# Designing an antibody Fv against a Dyadobacter response regulator

The target is a response regulator transcription factor from Dyadobacter, possibly a single domain of it: MLDNYKTSKKRDLLTPRQNEIARYLIQGLCTSFIAEKTGLHISTISTFKSAIFQKLGIDNVLKLKQILEADEN

The starting Fv, with each chain numbered sequentially: VH: QVQLVQSGAEVKKPGSSVKVSCKASGDSLYDYLVSWVRQAPGQGLEWMGGIAQMVDFTNYAPKFQDTVTITADKSTNTVYMEMRSLRSEDTAVYYCASGDLKSDSIGGFDPWGQGTLVTVSS VL: QSALTQPASVSGSPGQSITISCTGTSSNIGDSEYVSWYQQHPGKAPKLMIFDVSKRPSGVSNRFSGSKSGNTASLTISGLQVEDEADYYCSSANESLTKVVFGGGTKLTVL

In silico complex, binder last:
Amino acid sequence: MLDNYKTSKKRDLLTPRQNEIARYLIQGLCTSFIAEKTGLHISTISTFKSAIFQKLGIDNVLKLKQILEADEN
Amino acid sequence: QVQLVQSGAEVKKPGSSVKVSCKASGDSLYDYLVSWVRQAPGQGLEWMGGIAQMVDFTNYAPKFQDTVTITADKSTNTVYMEMRSLRSEDTAVYYCASGDLKSDSIGGFDPWGQGTLVTVSS
Amino acid sequence: QSALTQPASVSGSPGQSITISCTGTSSNIGDSEYVSWYQQHPGKAPKLMIFDVSKRPSGVSNRFSGSKSGNTASLTISGLQVEDEADYYCSSANESLTKVVFGGGTKLTVL
Repeated sequence: MLDNYKTSKKRDLLTPRQNEIARYLIQGLCTSFIAEKTGLHISTISTFKSAIFQKLGIDNVLKLKQILEADEN
Repeated sequence: QVQLVQSGAEVKKPGSSVKVSCKASGDSLYDYLVSWVRQAPGQGLEWMGGIAQMVDFTNYAPKFQDTVTITADKSTNTVYMEMRSLRSEDTAVYYCASGDLKSDSIGGFDPWGQGTLVTVSS
Repeated sequence: QSALTQPASVSGSPGQSITISCTGTSSNIGDSEYVSWYQQHPGKAPKLMIFDVSKRPSGVSNRFSGSKSGNTASLTISGLQVEDEADYYCSSANESLTKVVFGGGTKLTVL
């Protein structure tokens, strides 16, 4: 796993749509509000969350926030 | 409404691979969760895995994780299921089934393709 | 073995009501909002009859109803008709719809 620091930022693994959802998640917006804002079903937001977490190898929003804020720098 | 049409029946030998297609009309599969479900003769339904193109997500039941690959081609509005290392017990009807990622009914599969019989025999 | 347990068969007479059970765990039925029921006639693809525990898709008769209590979901068919003779499958999905399990199926016979 030493090669992570030699590749693109971790958020570059995410699609533009996944990045948008990830940004809502780290703002603390609840799944139902994100669904309303995006016009997607609430379960679809849950699917996005699972997909993002799987891609990044994480299991909670705090870890997601740490990754996305580190990538900003 | 989306309608799903699958490729025709196949006869395969043990150890080979099969790739079944599921082509949609009436709507784009990009907006759908597409799952593959199989049914051996005289048996029940078994979920194999699914793909959600909009989400960029593919997932498999543990039993199929090493032998099944689900892919999509947005330009042809087609989802594929490829199963490798076929065994005689993989003889089954293979269905694609969908749920609209924007719909209240996403939790249920509607519609289903007509099914594709794959027969694996020497 | 199926993750969801259904009786192998049930029977009823025309005009009667019957109920098909689907028993799982708290994780796949009790806490799940995504319980569905499918009807399958011989040689045909399954047809969605109930989704989200109790909702009917457009075009499905109101004779079909779904409910859940504890870890058991139920499909009730009232006013039983000969055409209802088929196999019935329950399913559940997790919250993110990334895992789906089916029951073993129930053969409904209309006598």

All structures and changes in binding described here are computed predictions, not measurements.

1. What happens when heavy-chain p.Asp56Asn turns an acid in CDR-H2 into an amide? The edit is expected to hurt. Asp56 rests against target Thr15 and forms a salt bridge with target Lys55. Asparagine has a similar shape but no charge, and the variant cannot be placed reliably, which suggests that the charge pair matters. The starting design remains the template, the best design so far.

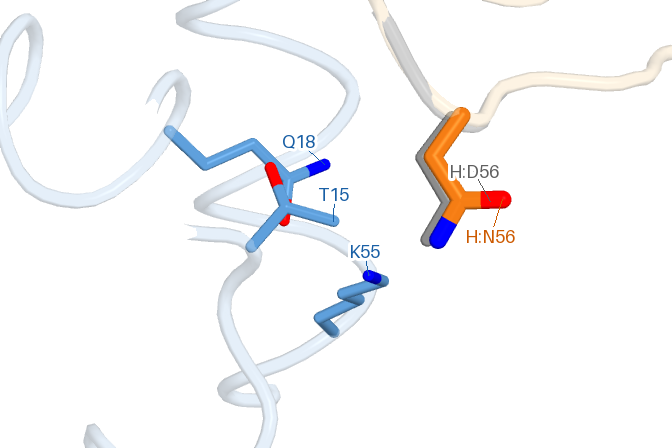
Heavy-chain p.Asp56Asn, with the old side chain in gray, the new one in orange, and target Thr15, Gln18 and Lys55 in blue. The close-ups each come from a single predicted structure, whose polar contacts are dashed; some don't hold up in repeat predictions, and the text doesn't count them.

2. How does the template respond to two new charges, heavy-chain p.Met54Arg and light-chain p.Ser96Asp? The result is expected to be a weaker binder and is dropped. Met54 lies against target Leu40 and Phe48, while Ser96 touches target Ser46 and makes a backbone hydrogen bond with target Thr47. The variant's pose is uncertain. Burying a charge could be costly at either site, but this round cannot separate the two.

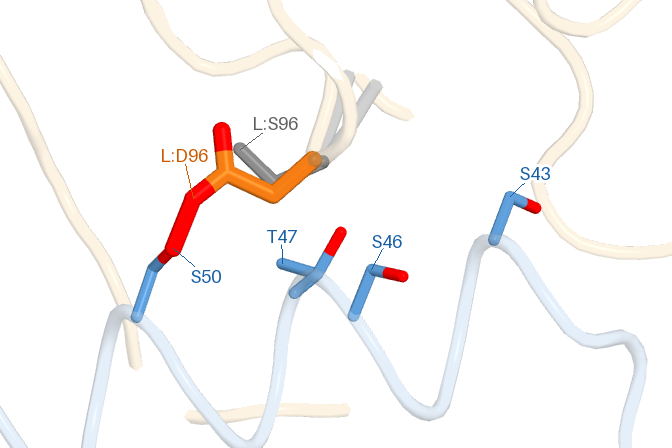
Light-chain p.Ser96Asp beside target Ser43, Ser46, Thr47 and Ser50.

3. What if heavy-chain p.Asp56Asn comes with light-chain p.Ser96Arg? This pair is expected to hurt, so the template stands. No dependable pose emerges. The heavy-chain edit again removes the charge facing target Lys55 and might account for the loss alone, leaving the effect of a long arginine near target Ser46 and Thr47 unresolved.

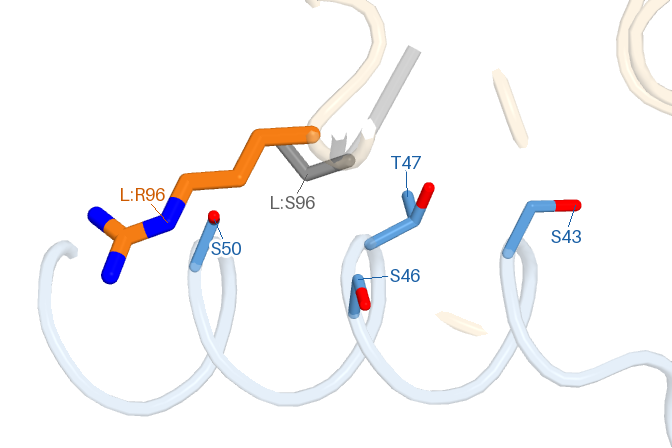
Light-chain p.Ser96Arg beside target Ser43, Ser46, Thr47 and Ser50.

4. Can a nonpolar residue, introduced by heavy-chain p.Asp56Val, stand in for the aspartate? The variant is expected to be a weaker binder and is set aside. Valine could in principle lean on target Thr15, but it cannot form a salt bridge with target Lys55, and no clear binding mode appears. As with asparagine, the missing charge is a likely cause.

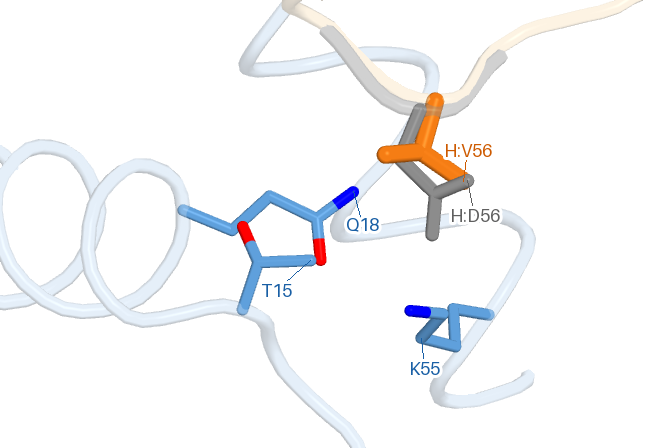
Heavy-chain p.Asp56Val with target Thr15, Gln18 and Lys55.

5. What do two aromatic rings, from heavy-chain p.Val55Tyr and light-chain p.Ser96His, bring? Together they are expected to hurt, and neither is kept. Val55 nestles against target Thr47 and Phe48, with a backbone hydrogen bond to target Gln18. Light-chain Ser96 meets that same threonine. With the new pose in doubt, crowding of this target helix by either ring is only an inference.

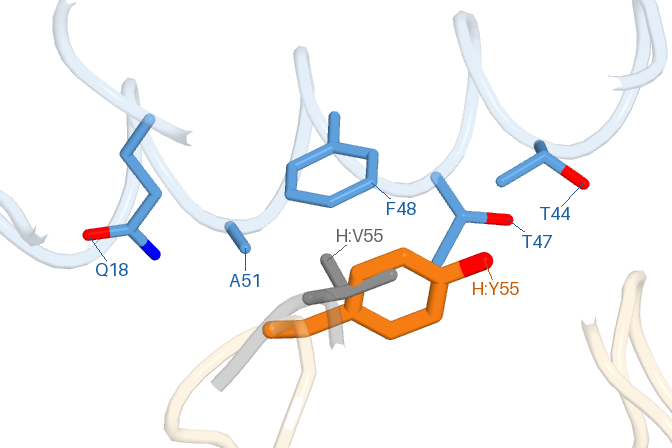
Heavy-chain p.Val55Tyr among target Gln18, Thr47, Phe48 and Ala51.

6. How does light-chain p.Leu97Phe fare in CDR-L3? It is expected to help, and it enters the template. Leu97 sits against target Ser43, whereas phenylalanine only grazes it. Nearby, light-chain Glu95 gains a contact with target Ser46. The benefit may therefore come from how the loop settles around the larger residue.

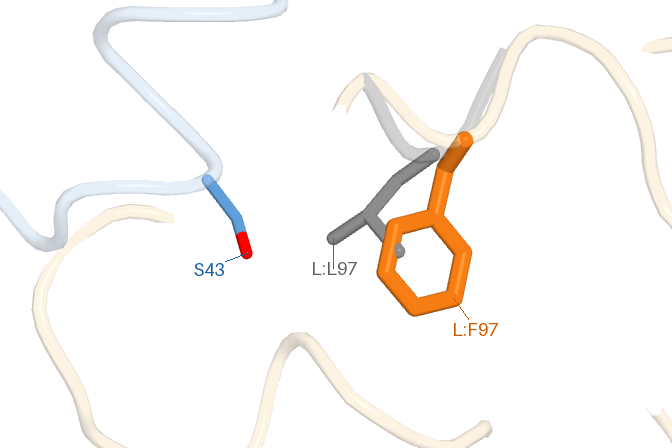
Light-chain p.Leu97Phe next to target Ser43.

7. What follows when heavy-chain p.Asp56Asn and p.Asp104Leu remove two acids from the new template? The design is expected to be a much weaker binder and is discarded. Asp56 supplies the salt bridge to target Lys55, while Asp104 in CDR-H3 only brushes target His41. The variant has no trustworthy pose. Losing the bridge probably contributes, but the leucine's share is unknown.

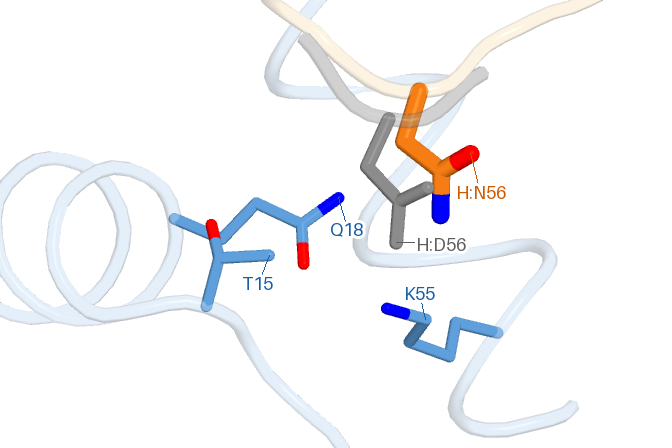
Heavy-chain p.Asp56Asn with target Thr15, Gln18 and Lys55.

8. What does light-chain p.Ser96Leu do on its own? It is expected to hurt badly, leaving the template as it is. Here Ser96 touches target Ser46, makes its backbone hydrogen bond with target Thr47, and also hydrogen-bonds to target Ser50. Leucine yields no settled pose. A bulkier side chain without a hydroxyl plausibly fits poorly against this polar helix face.

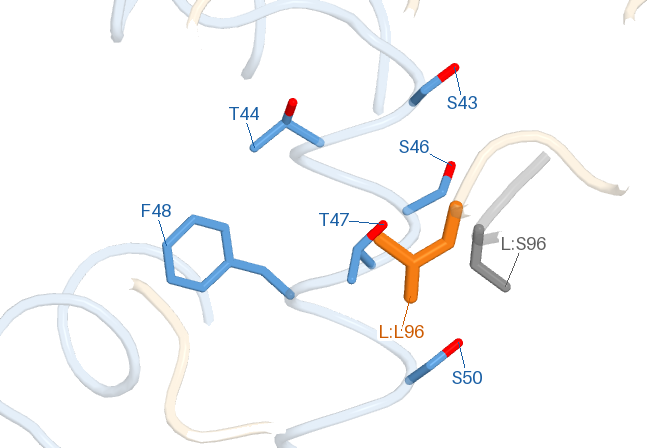
Light-chain p.Ser96Leu, laid onto the template's pose, near target Ser46, Thr47 and Ser50.

9. Does a bigger hydrophobic residue, from heavy-chain p.Met54Trp, suit CDR-H2? A much weaker binder is expected, so methionine stays. Its slim, flexible side chain fits against target Leu40 and Phe48, whereas the tryptophan variant cannot be positioned with confidence. The patch is nonpolar, but it may be the wrong shape for a rigid double ring.

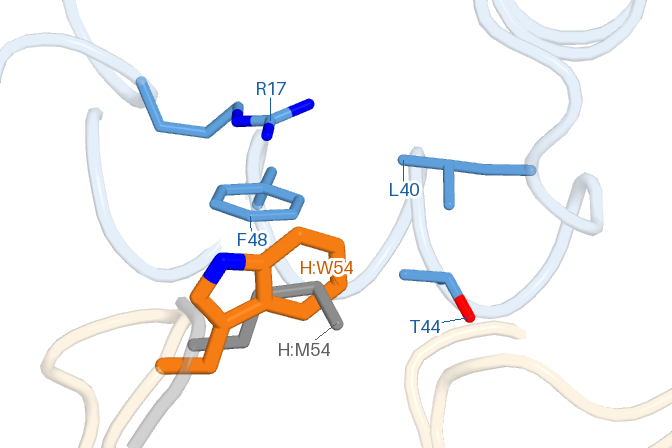
Heavy-chain p.Met54Trp with target Arg17, Leu40, Thr44 and Phe48.

10. Where do heavy-chain p.Val55Ala and p.Lys102Leu lead? Binding is expected to stay about the same, and the template is retained. Alanine preserves the backbone hydrogen bond to target Gln18 and the contact with target Phe48, but gives up target Thr47. Both lysine and leucine merely skim target Leu40. The edits could each be neutral, or their effects could cancel.

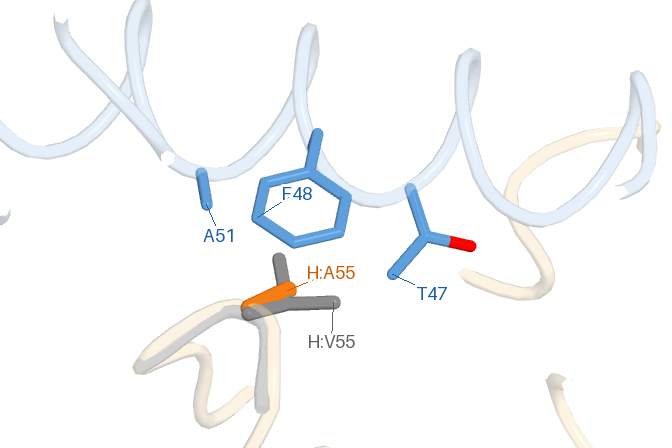
Heavy-chain p.Val55Ala facing target Thr47, Phe48 and Ala51.

11. What comes of changing CDR-H3 with heavy-chain p.Ser103Ile and p.Ser105Gly? The design is expected to be a much stronger binder and becomes the template. Ile103, like the serine before it, only brushes target His41. Ser105 has no consistent partner, while Gly105 lightly touches target His41, Ser43 and Thr44. Heavy-chain Lys102 also gains a backbone-to-backbone hydrogen bond with target His41. The loop may now seat more closely, though neither edit can take the credit alone.

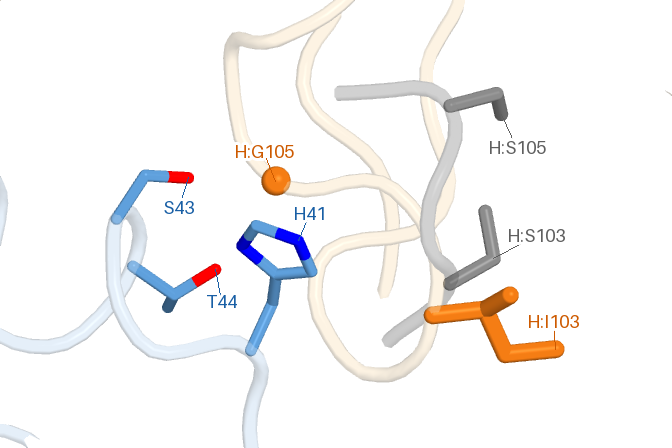
Heavy-chain p.Ser103Ile and p.Ser105Gly near target His41, Ser43 and Thr44.

12. How do the neighbouring heavy-chain edits p.Val55Leu and p.Asp56Gly play out? They are expected to hurt severely and are not carried forward. Leucine adds bulk where valine meets target Thr47 and Phe48, and glycine removes the side chain that reaches target Thr15 and Lys55. Without a reliable pose, crowding, lost charge and a looser loop all remain possible causes.

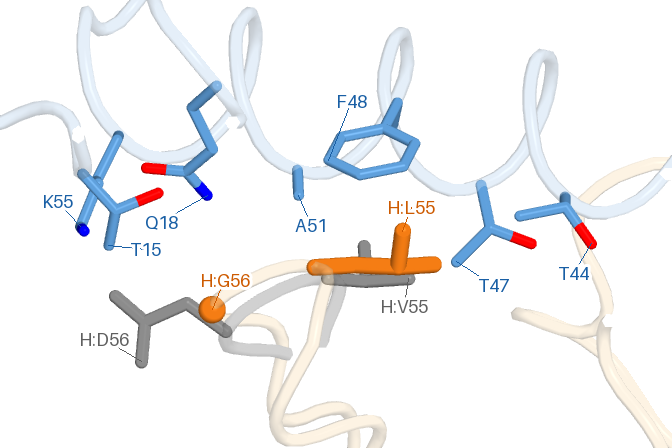
Heavy-chain p.Val55Leu and p.Asp56Gly with target Thr15, Gln18, Thr47, Phe48 and Lys55.

13. What if heavy-chain p.Gly105Ile puts a branched side chain into CDR-H3? The variant is expected to be a far weaker binder, so glycine remains. Isoleucine presses against target His41, but glycine's light contacts with target Ser43 and Thr44 disappear. Glycine's small size or backbone freedom probably matters more than one firmer contact.

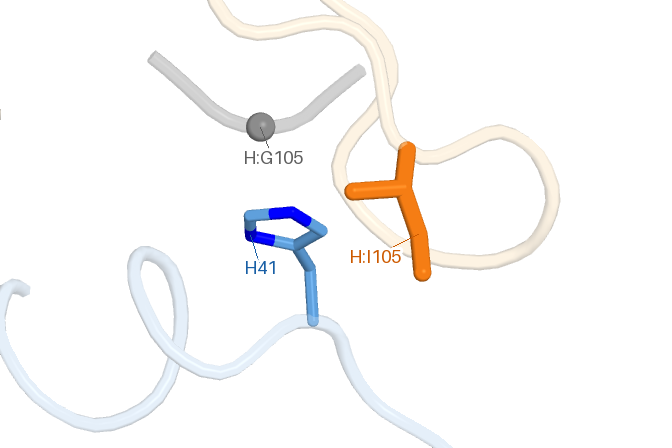
Heavy-chain p.Gly105Ile beside target His41, with the template laid onto the variant's pose.

14. What does heavy-chain p.Val55Ala do without a partner edit? It is expected to help and joins the template. Alanine keeps the backbone bond to target Gln18 and the contact with target Phe48 while releasing target Thr47, and heavy-chain Phe57 now reaches target Gln54. A smaller residue may let CDR-H2 settle better. Because the template has changed since round 10, the difference cannot be assigned simply to heavy-chain p.Lys102Leu.

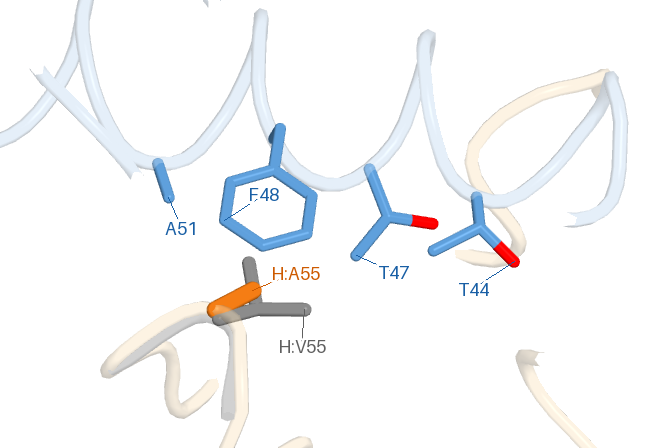
Heavy-chain p.Val55Ala facing target Thr44, Thr47, Phe48 and Ala51.

15. Can leucine replace two aromatic residues, through heavy-chain p.Phe57Leu and light-chain p.Tyr34Leu? The pair is expected to hurt greatly and is dropped. Phe57 spans target Thr47, Ser50, Ala51 and Gln54, of which Leu57 retains only Ala51. Light-chain position 34 meets target Ser43 either way, and light-chain Ser96 loses its hydrogen bond to target Ser50. The interface thins, but these contacts do not show which edit causes the loss.

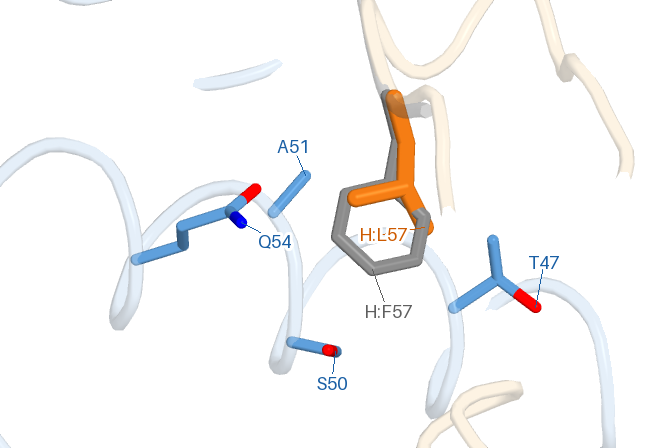
Heavy-chain p.Phe57Leu alongside target Thr47, Ser50, Ala51 and Gln54.

16. What about heavy-chain p.Phe57Ser together with light-chain p.Glu33Lys? This design is expected to be a stronger binder, and both edits enter the template. Ser57 only grazes target Thr47 and Ala51, and light-chain position 33 has no lasting target contact before or after. Heavy-chain Ala55 gains target Thr47 and light-chain Tyr34 gains target His41, while light-chain Glu95 and Ser96 lose hydrogen bonds to target Ser46 and Ser50, respectively. These mixed changes do not clearly explain the gain, but they suggest that the ring of Phe57 is dispensable here.

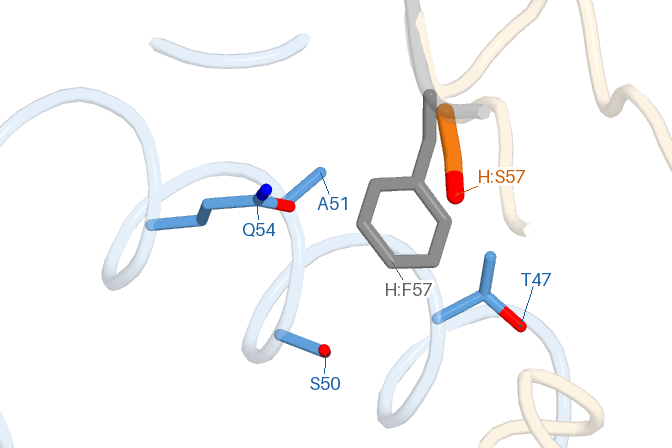
Heavy-chain p.Phe57Ser alongside target Thr47, Ser50, Ala51 and Gln54.

17. How does light-chain p.Ser96Leu behave on this template? It is again expected to hurt badly, and serine is kept. Ser96 still engages target Ser46 and Thr47, whereas leucine leaves the pose undefined. The hydrogen bond to target Ser50 is already absent, so poor fit of the larger, nonpolar residue better explains both this round and round 8.

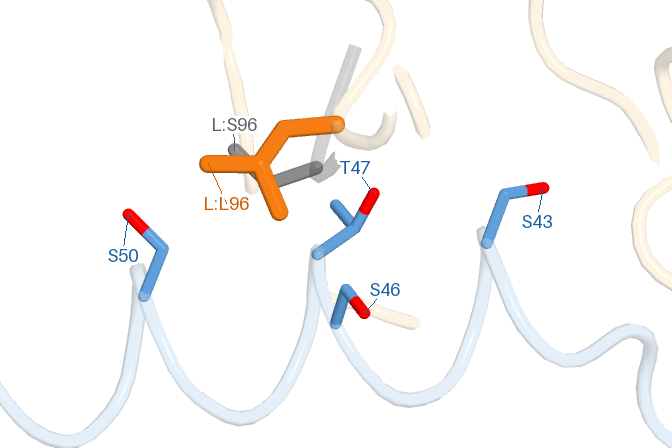
Light-chain p.Ser96Leu beside target Ser43, Ser46, Thr47 and Ser50.

18. What does a single ring, from heavy-chain p.Met54Phe, do in place of methionine? The variant is expected to be a much weaker binder and is not kept. Methionine's fit against target Leu40 and Phe48 gives way to an uncertain pose. Together with the tryptophan result, this suggests that hydrophobicity is not enough without a suitable shape.

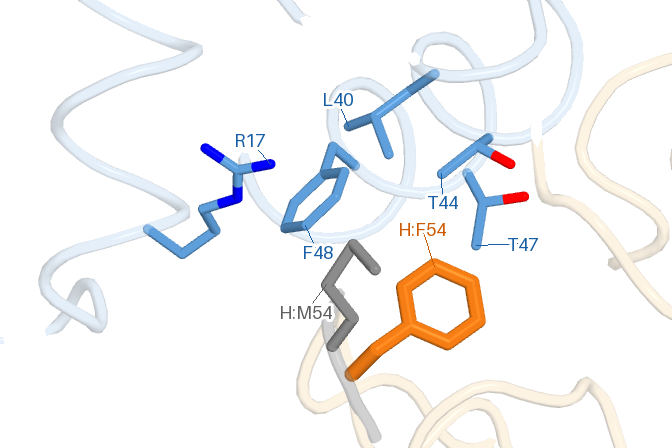
Heavy-chain p.Met54Phe with target Arg17, Leu40, Thr44 and Phe48.

The best design overall is the template from round 16. It carries heavy-chain p.Val55Ala, p.Phe57Ser, p.Ser103Ile and p.Ser105Gly, plus light-chain p.Glu33Lys and p.Leu97Phe. Its interface is predicted with confidence, and it is expected to be a much stronger binder than the starting Fv.

Its sequence: VH: QVQLVQSGAEVKKPGSSVKVSCKASGDSLYDYLVSWVRQAPGQGLEWMGGIAQMADSTNYAPKFQDTVTITADKSTNTVYMEMRSLRSEDTAVYYCASGDLKIDGIGGFDPWGQGTLVTVSS VL: QSALTQPASVSGSPGQSITISCTGTSSNIGDSKYVSWYQQHPGKAPKLMIFDVSKRPSGVSNRFSGSKSGNTASLTISGLQVEDEADYYCSSANESFTKVVFGGGTKLTVL

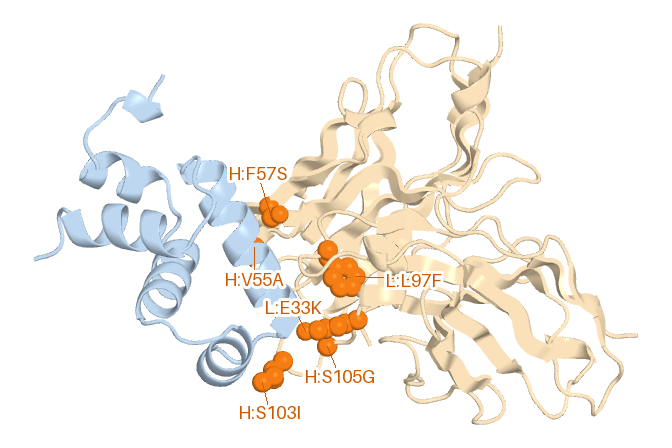
The whole final complex, with the target in pale blue, the binder in pale orange, and side chains that differ from the start as orange spheres.

What, then, does this target want from a binder? In heavy-chain CDR-H2, the predictions favor flexible, nonpolar Met54 against target Leu40 and Phe48. They also favor small Ala55 against target Thr47 and Phe48, with its backbone bond to target Gln18, and acidic Asp56 opposite target Lys55.

In heavy-chain CDR-H3, they favor backbone pairing with a target loop. Leu101 and Lys102 bond to the backbone of target His41, and Leu101 also engages target Thr44. In the final complex, Ile103 bonds to the backbone of target Gly39 and lies against target Glu36 and Leu40. Glycine at 105 probably allows this close approach.

On the light-chain side, the predictions favor small, polar Ser96 at target Ser46 and Thr47, with aromatic Tyr34 and Phe97 around target Ser43. They argue against bulky replacements for light-chain Ser96 or heavy-chain Gly105, against rings at heavy-chain position 54, and against removing the charge of heavy-chain Asp56.